The target was the VirK protein of Legionella, and the binder was a nanobody, numbered sequentially along its chain.

Target sequence: MKKSIAFCMFVALNVQAAPLASYEQIVEAVHNGLGIRYVVDWDLCKTSVPEIPPEFSSSYTPDNVIISKKGMLASRGMTYTHEIRQAPGLGPVNQAYVYMLDNNNVLKVINRFLDPVTNIEKMKAVEATCVLGEGVKVFSIA

Starting nanobody: QVQLVETGGGLVQPGGSLRLSCTASGFTFNLYAMTWYRQAPGKQRELVAVISSDGGDTNYTDSVRGRFTISRDNTKNMVYLQMNSLKPEDTAVYYCNVYQTNSWGQGTQVTVSS

Predicted complex (target, then binder):
């Protein structure tokens, strides 16, 4: 007496994280203990140096996020680098960056480029303004 | 191409003053910090002064602090070095530069002798 072994067909679902659609969804995700990741196409943002087009995309996963009572979600970081896309040949810097998302779904990013020895800004800070869903996407991270 | 032209050097007695000028072209001047260097004969080029892109921050090597003043005019693409209370050890060729590139001007000679 043969018992048939039924093979269930396993359909692998391709679950892609949807970007969070608003400041309010992003704040909710953070309050629920999730991390976030910014994905920015800098060419779709307004910059303080439009004469030097970015011509790149990047991501940023902050280690921590600060939410103010005034409707601002902020993260900051610093990295040592010789490679600045908007200032090739600038040499070594400490790149200090701040990401600020407001409750109007506008991301402002400020990049400062500091001399590692003297701490003087080697170039004018580069400011960018990106709209959530247009130049920037934000994803939650479990 | 980055071009840097230094002027204003000369022969001066100890305790005298000079004002150096640097005309910059070939880049967006108001985006970058500017630096004065100097090189005495047989010595390495050394930093003298630095000024931020908007002129709001300055720094100096210890041997010139309080005697030299760096400034800039972003409407004219110029950076300046006012040198007061000059000493024989200030004798050098003075150069301006931008973000430490290898694009150097000819420099301007400052000679302080009694």
């Amino acid at each position: 007496m043969k018992k048939s072994i039924a093979f269930c067909m396993f359909v692998a679902l391709n679950v892609q994280a949807a970007p969070l659609a608003s400041y309010e969804q992003i704040v909710e995700a953070v309050h629920n203990g999730l991390g976030i990741r910014y994905v920015v196409d800098w060419d779709l943002c307004k910059t303080s140096v439009p004469e030097i087009p970015p011509e790149f995309s990047s991501s940023y996963t902050p280690d921590n996020v600060i939410i103010s009572k005034k409707g601002m979600l902020a993260s900051r970081g610093m990295t040592y680098t010789h490679e600045i896309r908007q200032a090739p040949g600038l040499g070594p810097v400490n790149q200090a960056y701040v990401y600020m998302l407001d409750n109007n779904n506008v991301l402002k990013v400020i990049n400062r480029f500091l001399d590692p020895v003297t701490n003087i800004e080697k170039m004018k800070a580069v400011e960018a303004t990106c709209v959530l869903g247009e130049g920037v996407k934000v994803f939650s991270i479990a | 191409q980055v071009q840097l032209v230094e002027t204003g050097g000369g022969l001066v007695q100890p305790g005298g003053s000079l004002r150096l000028s640097c005309t910059a072209s070939g880049f967006t001047f108001n985006l970058y910090a500017m630096t004065w260097y100097r090189q005495a004969p047989g010595k390495q080029r050394e930093l003298v002064a630095v000024i931020s892109s908007d002129g709001g921050d300055t720094n100096y090597t210890d041997s010139v602090r309080g005697r030299f003043t760096i400034s800039r005019d972003n409407t004219k693409n110029m950076v300046y070095l006012q040198m007061n209370s000059l000493k024989p050890e200030d004798t050098a060729v003075y150069y301006c530069n931008v973000y430490q590139t290898n694009s150097w001007g000819q420099g301007t000679q400052v000679t302080v002798s009694s």

All structures and binding effects described here were predicted by computation, and none was measured.

With V50F and S52Y made together in CDR2, the nanobody was predicted to bind worse than the parent sequence, meaning the best design up to that point. Val50 had rested against the target's Ile120, while Ser52 had grazed Ile120 and Glu121. The mutant could not be placed reliably, perhaps because the aromatic rings needed more room than was available.

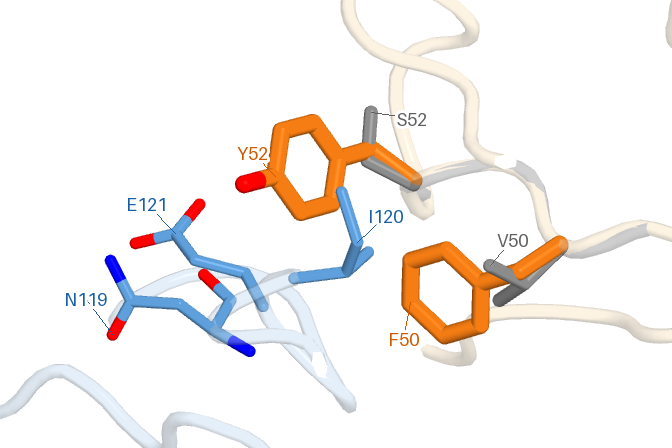
V50F and S52Y overlaid on the earlier pose near target Ile120 and Glu121, with old side chains gray, new ones orange and target residues blue. Here and below, any dashes link polar atoms that lie close in one sampled model; the text goes by what most predictions agree on, which may be fewer bonds.

Relative to the parent sequence, V50Y alone was computed to be worse. Again no dependable pose emerged, suggesting that a ring at this position was enough to disrupt the fit against the target's Ile120.

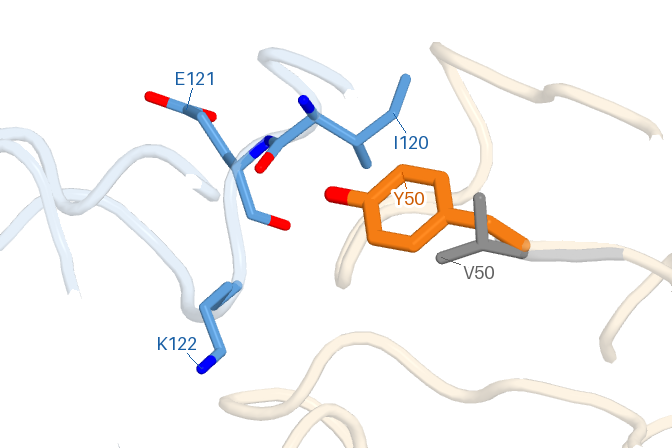
V50Y overlaid on the earlier pose near target Ile120, Glu121 and Lys122.

The predicted grip of Y99T, in CDR3, was about as tight as before. Threonine met the target's Leu90 just as tyrosine had, so this contact apparently did not require a ring.

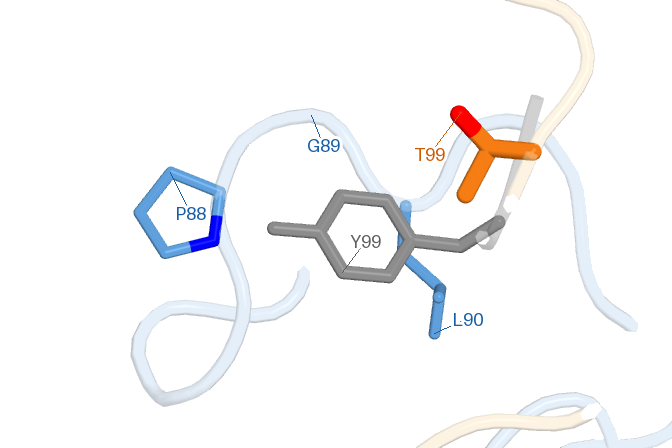
Y99T beside target Pro88, Gly89 and Leu90.

When L31E and Y32F were introduced in CDR1, expected binding weakened. Leu31 had lain against the target's Val49 and Lys124, with a backbone hydrogen bond to the latter, and Tyr32 against Leu90 and Met123. The mutant's placement was uncertain, and the cost of adding a charge could not be separated from that of removing a hydroxyl.

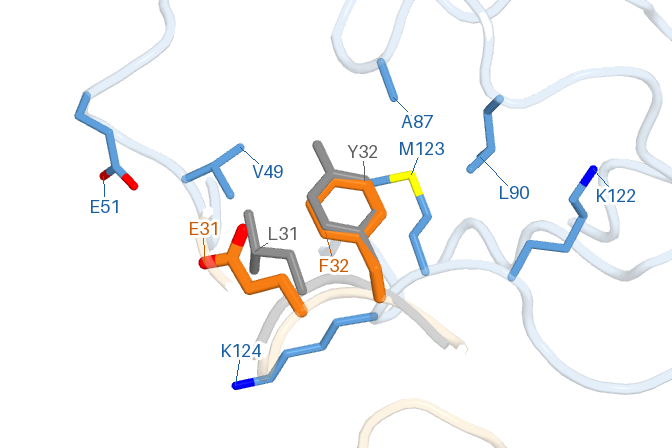
L31E and Y32F near target Val49, Leu90, Met123 and Lys124.

Y32E was likewise predicted to be worse than the parent sequence, and gave no trustworthy pose. The target's Leu90 and Met123 offered a nonpolar surface, probably a poor partner for a carboxylate that is costly to strip of water.

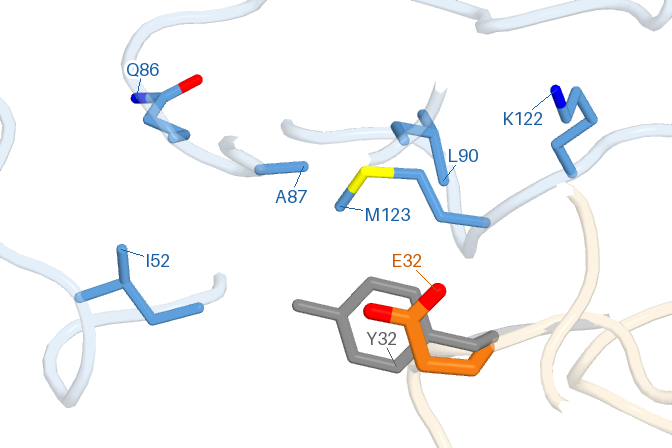
Y32E overlaid on the earlier pose near target Leu90 and Met123.

The mutant combining A33G in CDR1 with Q100G in CDR3 had a tighter modelled grip, and became the parent sequence. Gly33 gave up alanine's packing against the target's Lys122 but kept the backbone hydrogen bond to it. Gly100 lightly brushed Gly89, Leu90, Gly91 and Lys122 of the target, where glutamine had made no lasting contact. Meanwhile, the binder's Tyr99 gained packing against the target's Asp115 and Ile120 and a hydrogen bond to Thr118. Removing side chains may have let the tyrosine settle there, although neither replacement was tested alone.

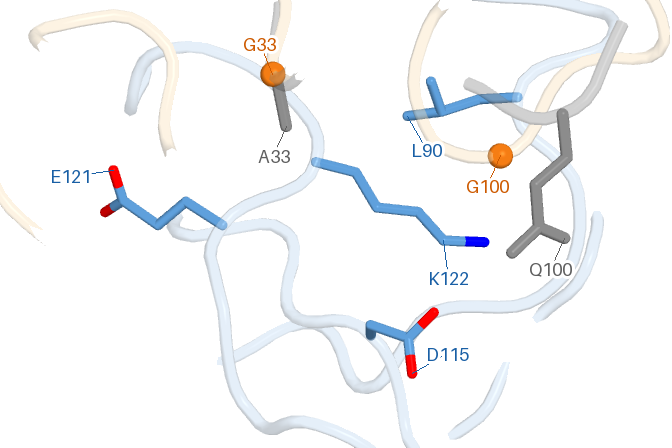
A33G and Q100G near target Leu90, Asp115, Glu121 and Lys122.

With N59Y made in CDR2, the nanobody was predicted to bind better, and the replacement was carried forward. Asparagine had reached only the target's Ile120, whereas tyrosine also covered Thr118. The broader ring plausibly outweighed the accompanying loss of packing between the binder's Asp57 and the target's Ile120.

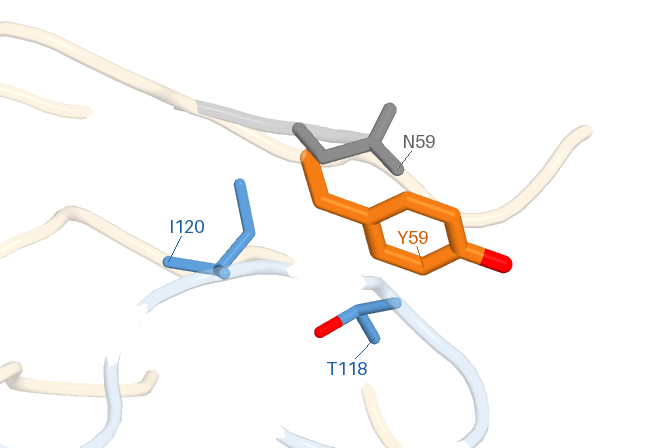
N59Y beside target Thr118 and Ile120.

Against this new parent sequence, G33E with G100V was computed to be far worse. Gly33 had supplied the backbone bond to the target's Lys122, and Gly100 had skimmed the loop around Leu90. The mutant found no reliable position, which was consistent with crowding at either former glycine.

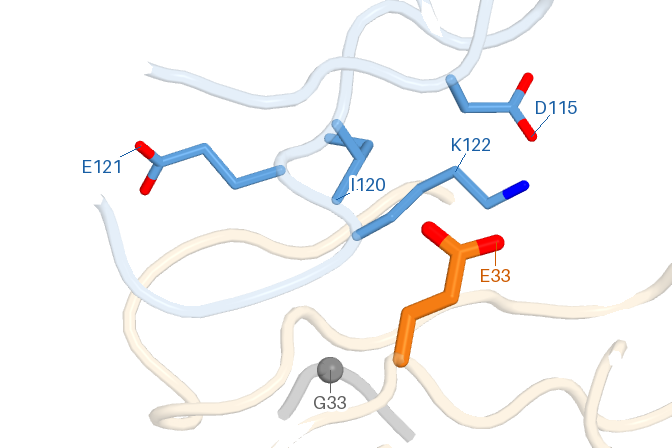
G33E near target Asp115, Ile120, Glu121 and Lys122.

Y99T, repeated in the current background, gave a much looser predicted grip. By now Tyr99 was hydrogen-bonded to the target's Asp115 and Thr118 and nestled against Asp115, Ile120, Glu121 and Lys122. The shorter threonine reached only Lys122, and the binder's Tyr32 also lost the target's Met123. The effect of this once neutral replacement evidently depended on the surrounding sequence.

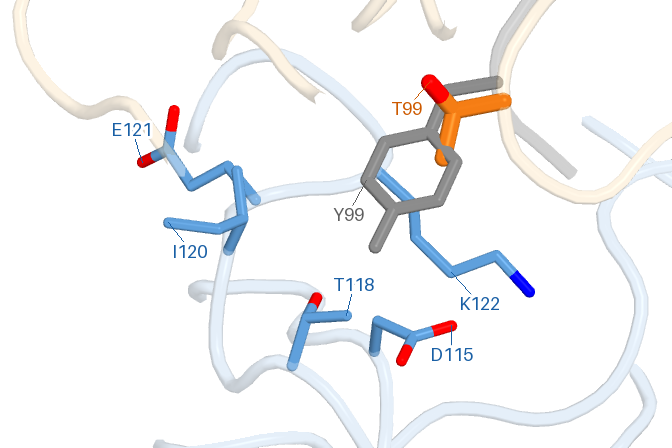
Y99T among target Asp115, Thr118, Ile120, Glu121 and Lys122.

When L31I was made, the nanobody was expected to bind about equally well, and leucine was retained. Isoleucine exchanged contacts with the target's Val49 and Glu51 for Ile52, while preserving both the packing and the backbone bond at Lys124. Either branched hydrocarbon appeared to serve.

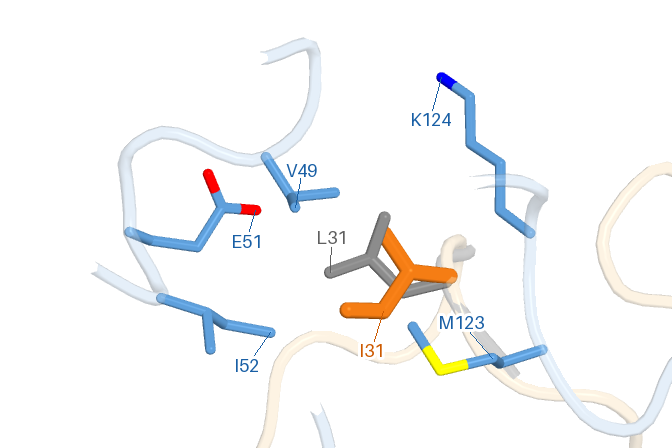
L31I near target Val49, Glu51, Ile52 and Lys124.

Compared with the parent sequence, G33T with the CDR2 replacement S53T was predicted to be worse. Thr33 kept the backbone bond to the target's Lys122, leaned against that residue and added a hydrogen bond to the backbone of Glu121. Thr53 met the target's Lys124 as serine had, and Tyr32 gained the target's Ala87. However, Tyr59 parted from the target's Thr118, and Tyr99 lost its bond to Asp115 and its packing against Glu121. Local gains thus seemed to be offset by disturbance elsewhere.

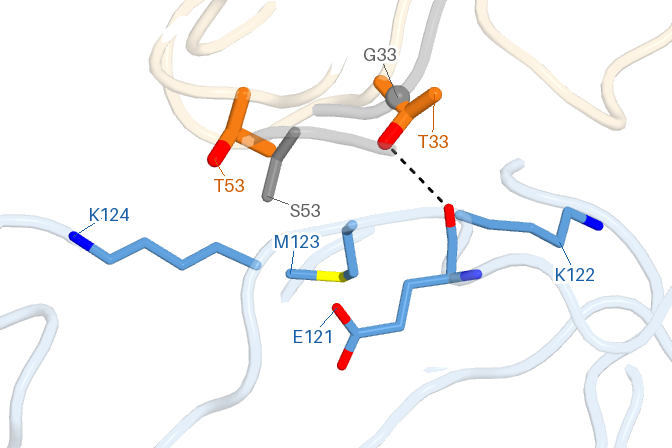
G33T and S53T along target Glu121, Lys122, Met123 and Lys124.

The modelled grip of the mutant carrying Y32Q and D57Q was looser than before. In CDR2, Gln57 turned aspartate's glancing contact with the target's Ile120 into proper packing and bonded to the backbone of Glu121. Gln32, however, only grazed the target's Leu90, Lys122 and Met123. Losing the ring's cover of Leu90 and Met123 was the likelier cause, given the earlier result with Y32E.

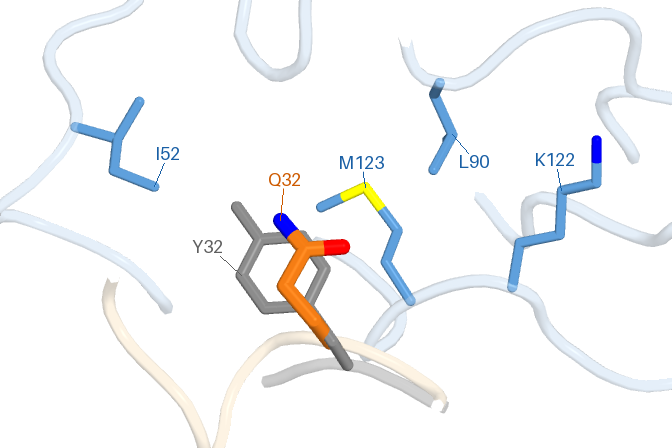
Y32Q near target Leu90, Lys122 and Met123.

With N30R in CDR1 and T101L in CDR3, the nanobody was predicted to bind far better, and both replacements entered the parent sequence. Asn30 had scarcely reached the target's Lys124, whereas the long, positive arginine formed a salt bridge with Glu51. Thr101 had only brushed the target's Gly89 and Leu90, whereas leucine settled against Leu90. Both matched the chemistry of their partners, but their separate contributions remained unknown.

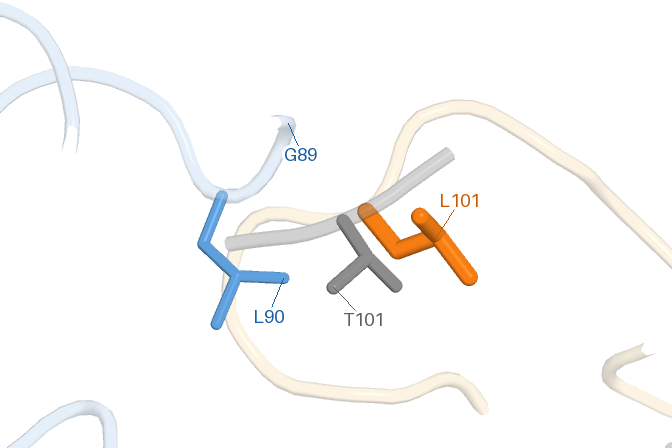
T101L beside target Gly89 and Leu90.

Set against that parent sequence, Y99N with L101Y was computed to be worse. Asn99 touched the target's Lys122 and bonded to its backbone, but relinquished Asp115, Thr118, Ile120 and Glu121. Tyr101 lay against the target's Gly89 instead of Leu90, giving up the pairing of leucines. Either loss could have contributed.

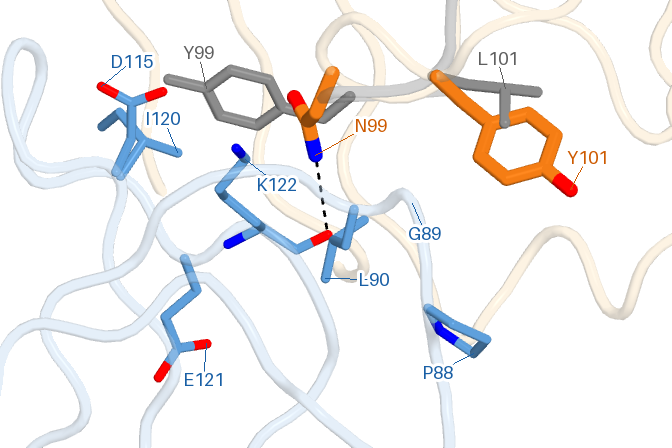
Y99N and L101Y near target Gly89, Leu90, Asp115 and Lys122.

The predicted grip of S52N was essentially unchanged, and serine was kept. Asparagine, like serine, only skirted the target's Ile120 and Glu121. The binder's Asp57 regained packing against Ile120, with no evident benefit.

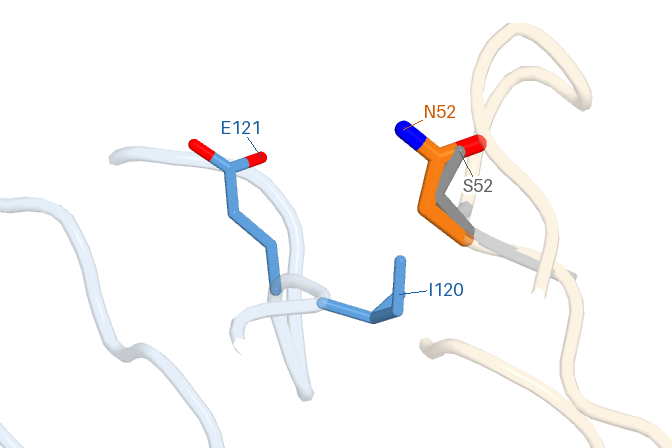
S52N beside target Ile120 and Glu121.

When S52N and Y99T were combined, the nanobody was expected to bind about as well as the parent sequence, which was retained. Asn52 remained peripheral and Asp57 again met the target's Ile120, while Thr99 lost the tyrosine's hydrogen bonds and kept only the target's Lys122. The contacts did not explain why this loss was now tolerated. Arg30 and Leu101 may have made the binder less dependent on Tyr99, although Asn52 could also have mattered.

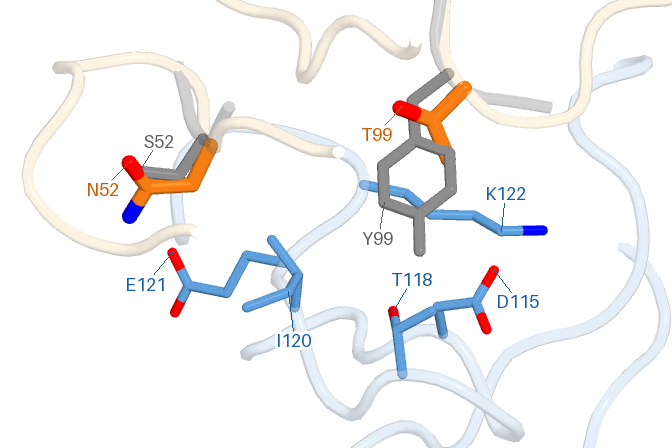
S52N and Y99T near target Asp115, Thr118, Ile120 and Lys122.

Relative to the parent sequence, L31D with V50L was predicted to be far worse, and no credible pose was obtained. Leu31 had been seated against the target's Ile52 and Lys124, and Val50 against Ile120. A charge in place of hydrocarbon at 31 or extra length at 50 could have been responsible, and both echoed earlier mutants.

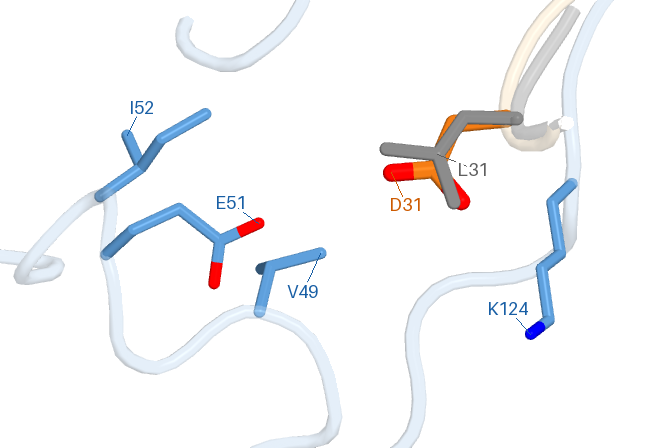
L31D near target Val49, Glu51, Ile52 and Lys124.

The best design overall carried N30R, A33G, N59Y, Q100G and T101L. It was predicted to bind far better than the starting nanobody, although its interface was modelled with only moderate confidence.

Final nanobody: QVQLVETGGGLVQPGGSLRLSCTASGFTFRLYGMTWYRQAPGKQRELVAVISSDGGDTYYTDSVRGRFTISRDNTKNMVYLQMNSLKPEDTAVYYCNVYGLNSWGQGTQVTVSS

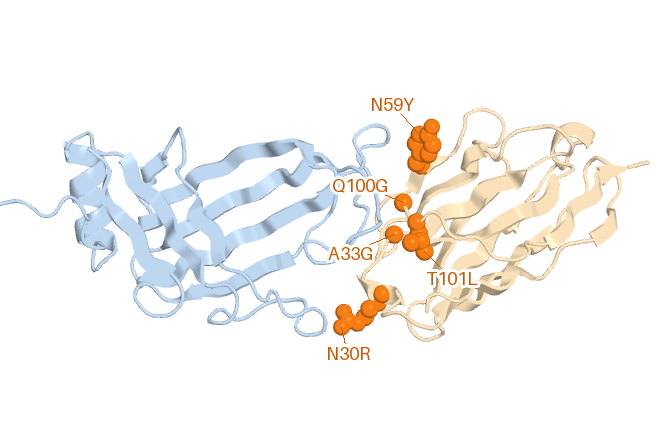
The final complex, with the target pale blue, the binder pale orange and side chains that differ from the start shown as orange spheres.

On these target loops, the predictions favored backbone hydrogen bonds from binder positions 31 and 33 to the target's Lys124 and Lys122, surrounded by nonpolar packing. This called for leucine or isoleucine at 31, tyrosine at 32 over the target's Leu90 and Met123, a compact valine at 50 against Ile120, and tyrosine at 59 against Thr118. Glycines at 33 and 100 were favored as a pair, as were arginine at 30, facing the target's Glu51, and leucine at 101, facing Leu90. Tyrosine at 99 reached across the target's Asp115 to Lys122 and was the safest choice, though its importance varied with background. Serine or asparagine sufficed at 52.

The predictions argued against acidic residues at 31, polar or charged substitutes for the ring at 32, and larger side chains at 33, 50 and 100. Of these, only Y32E and V50Y were tested in isolation, so the other cautions rested on paired replacements.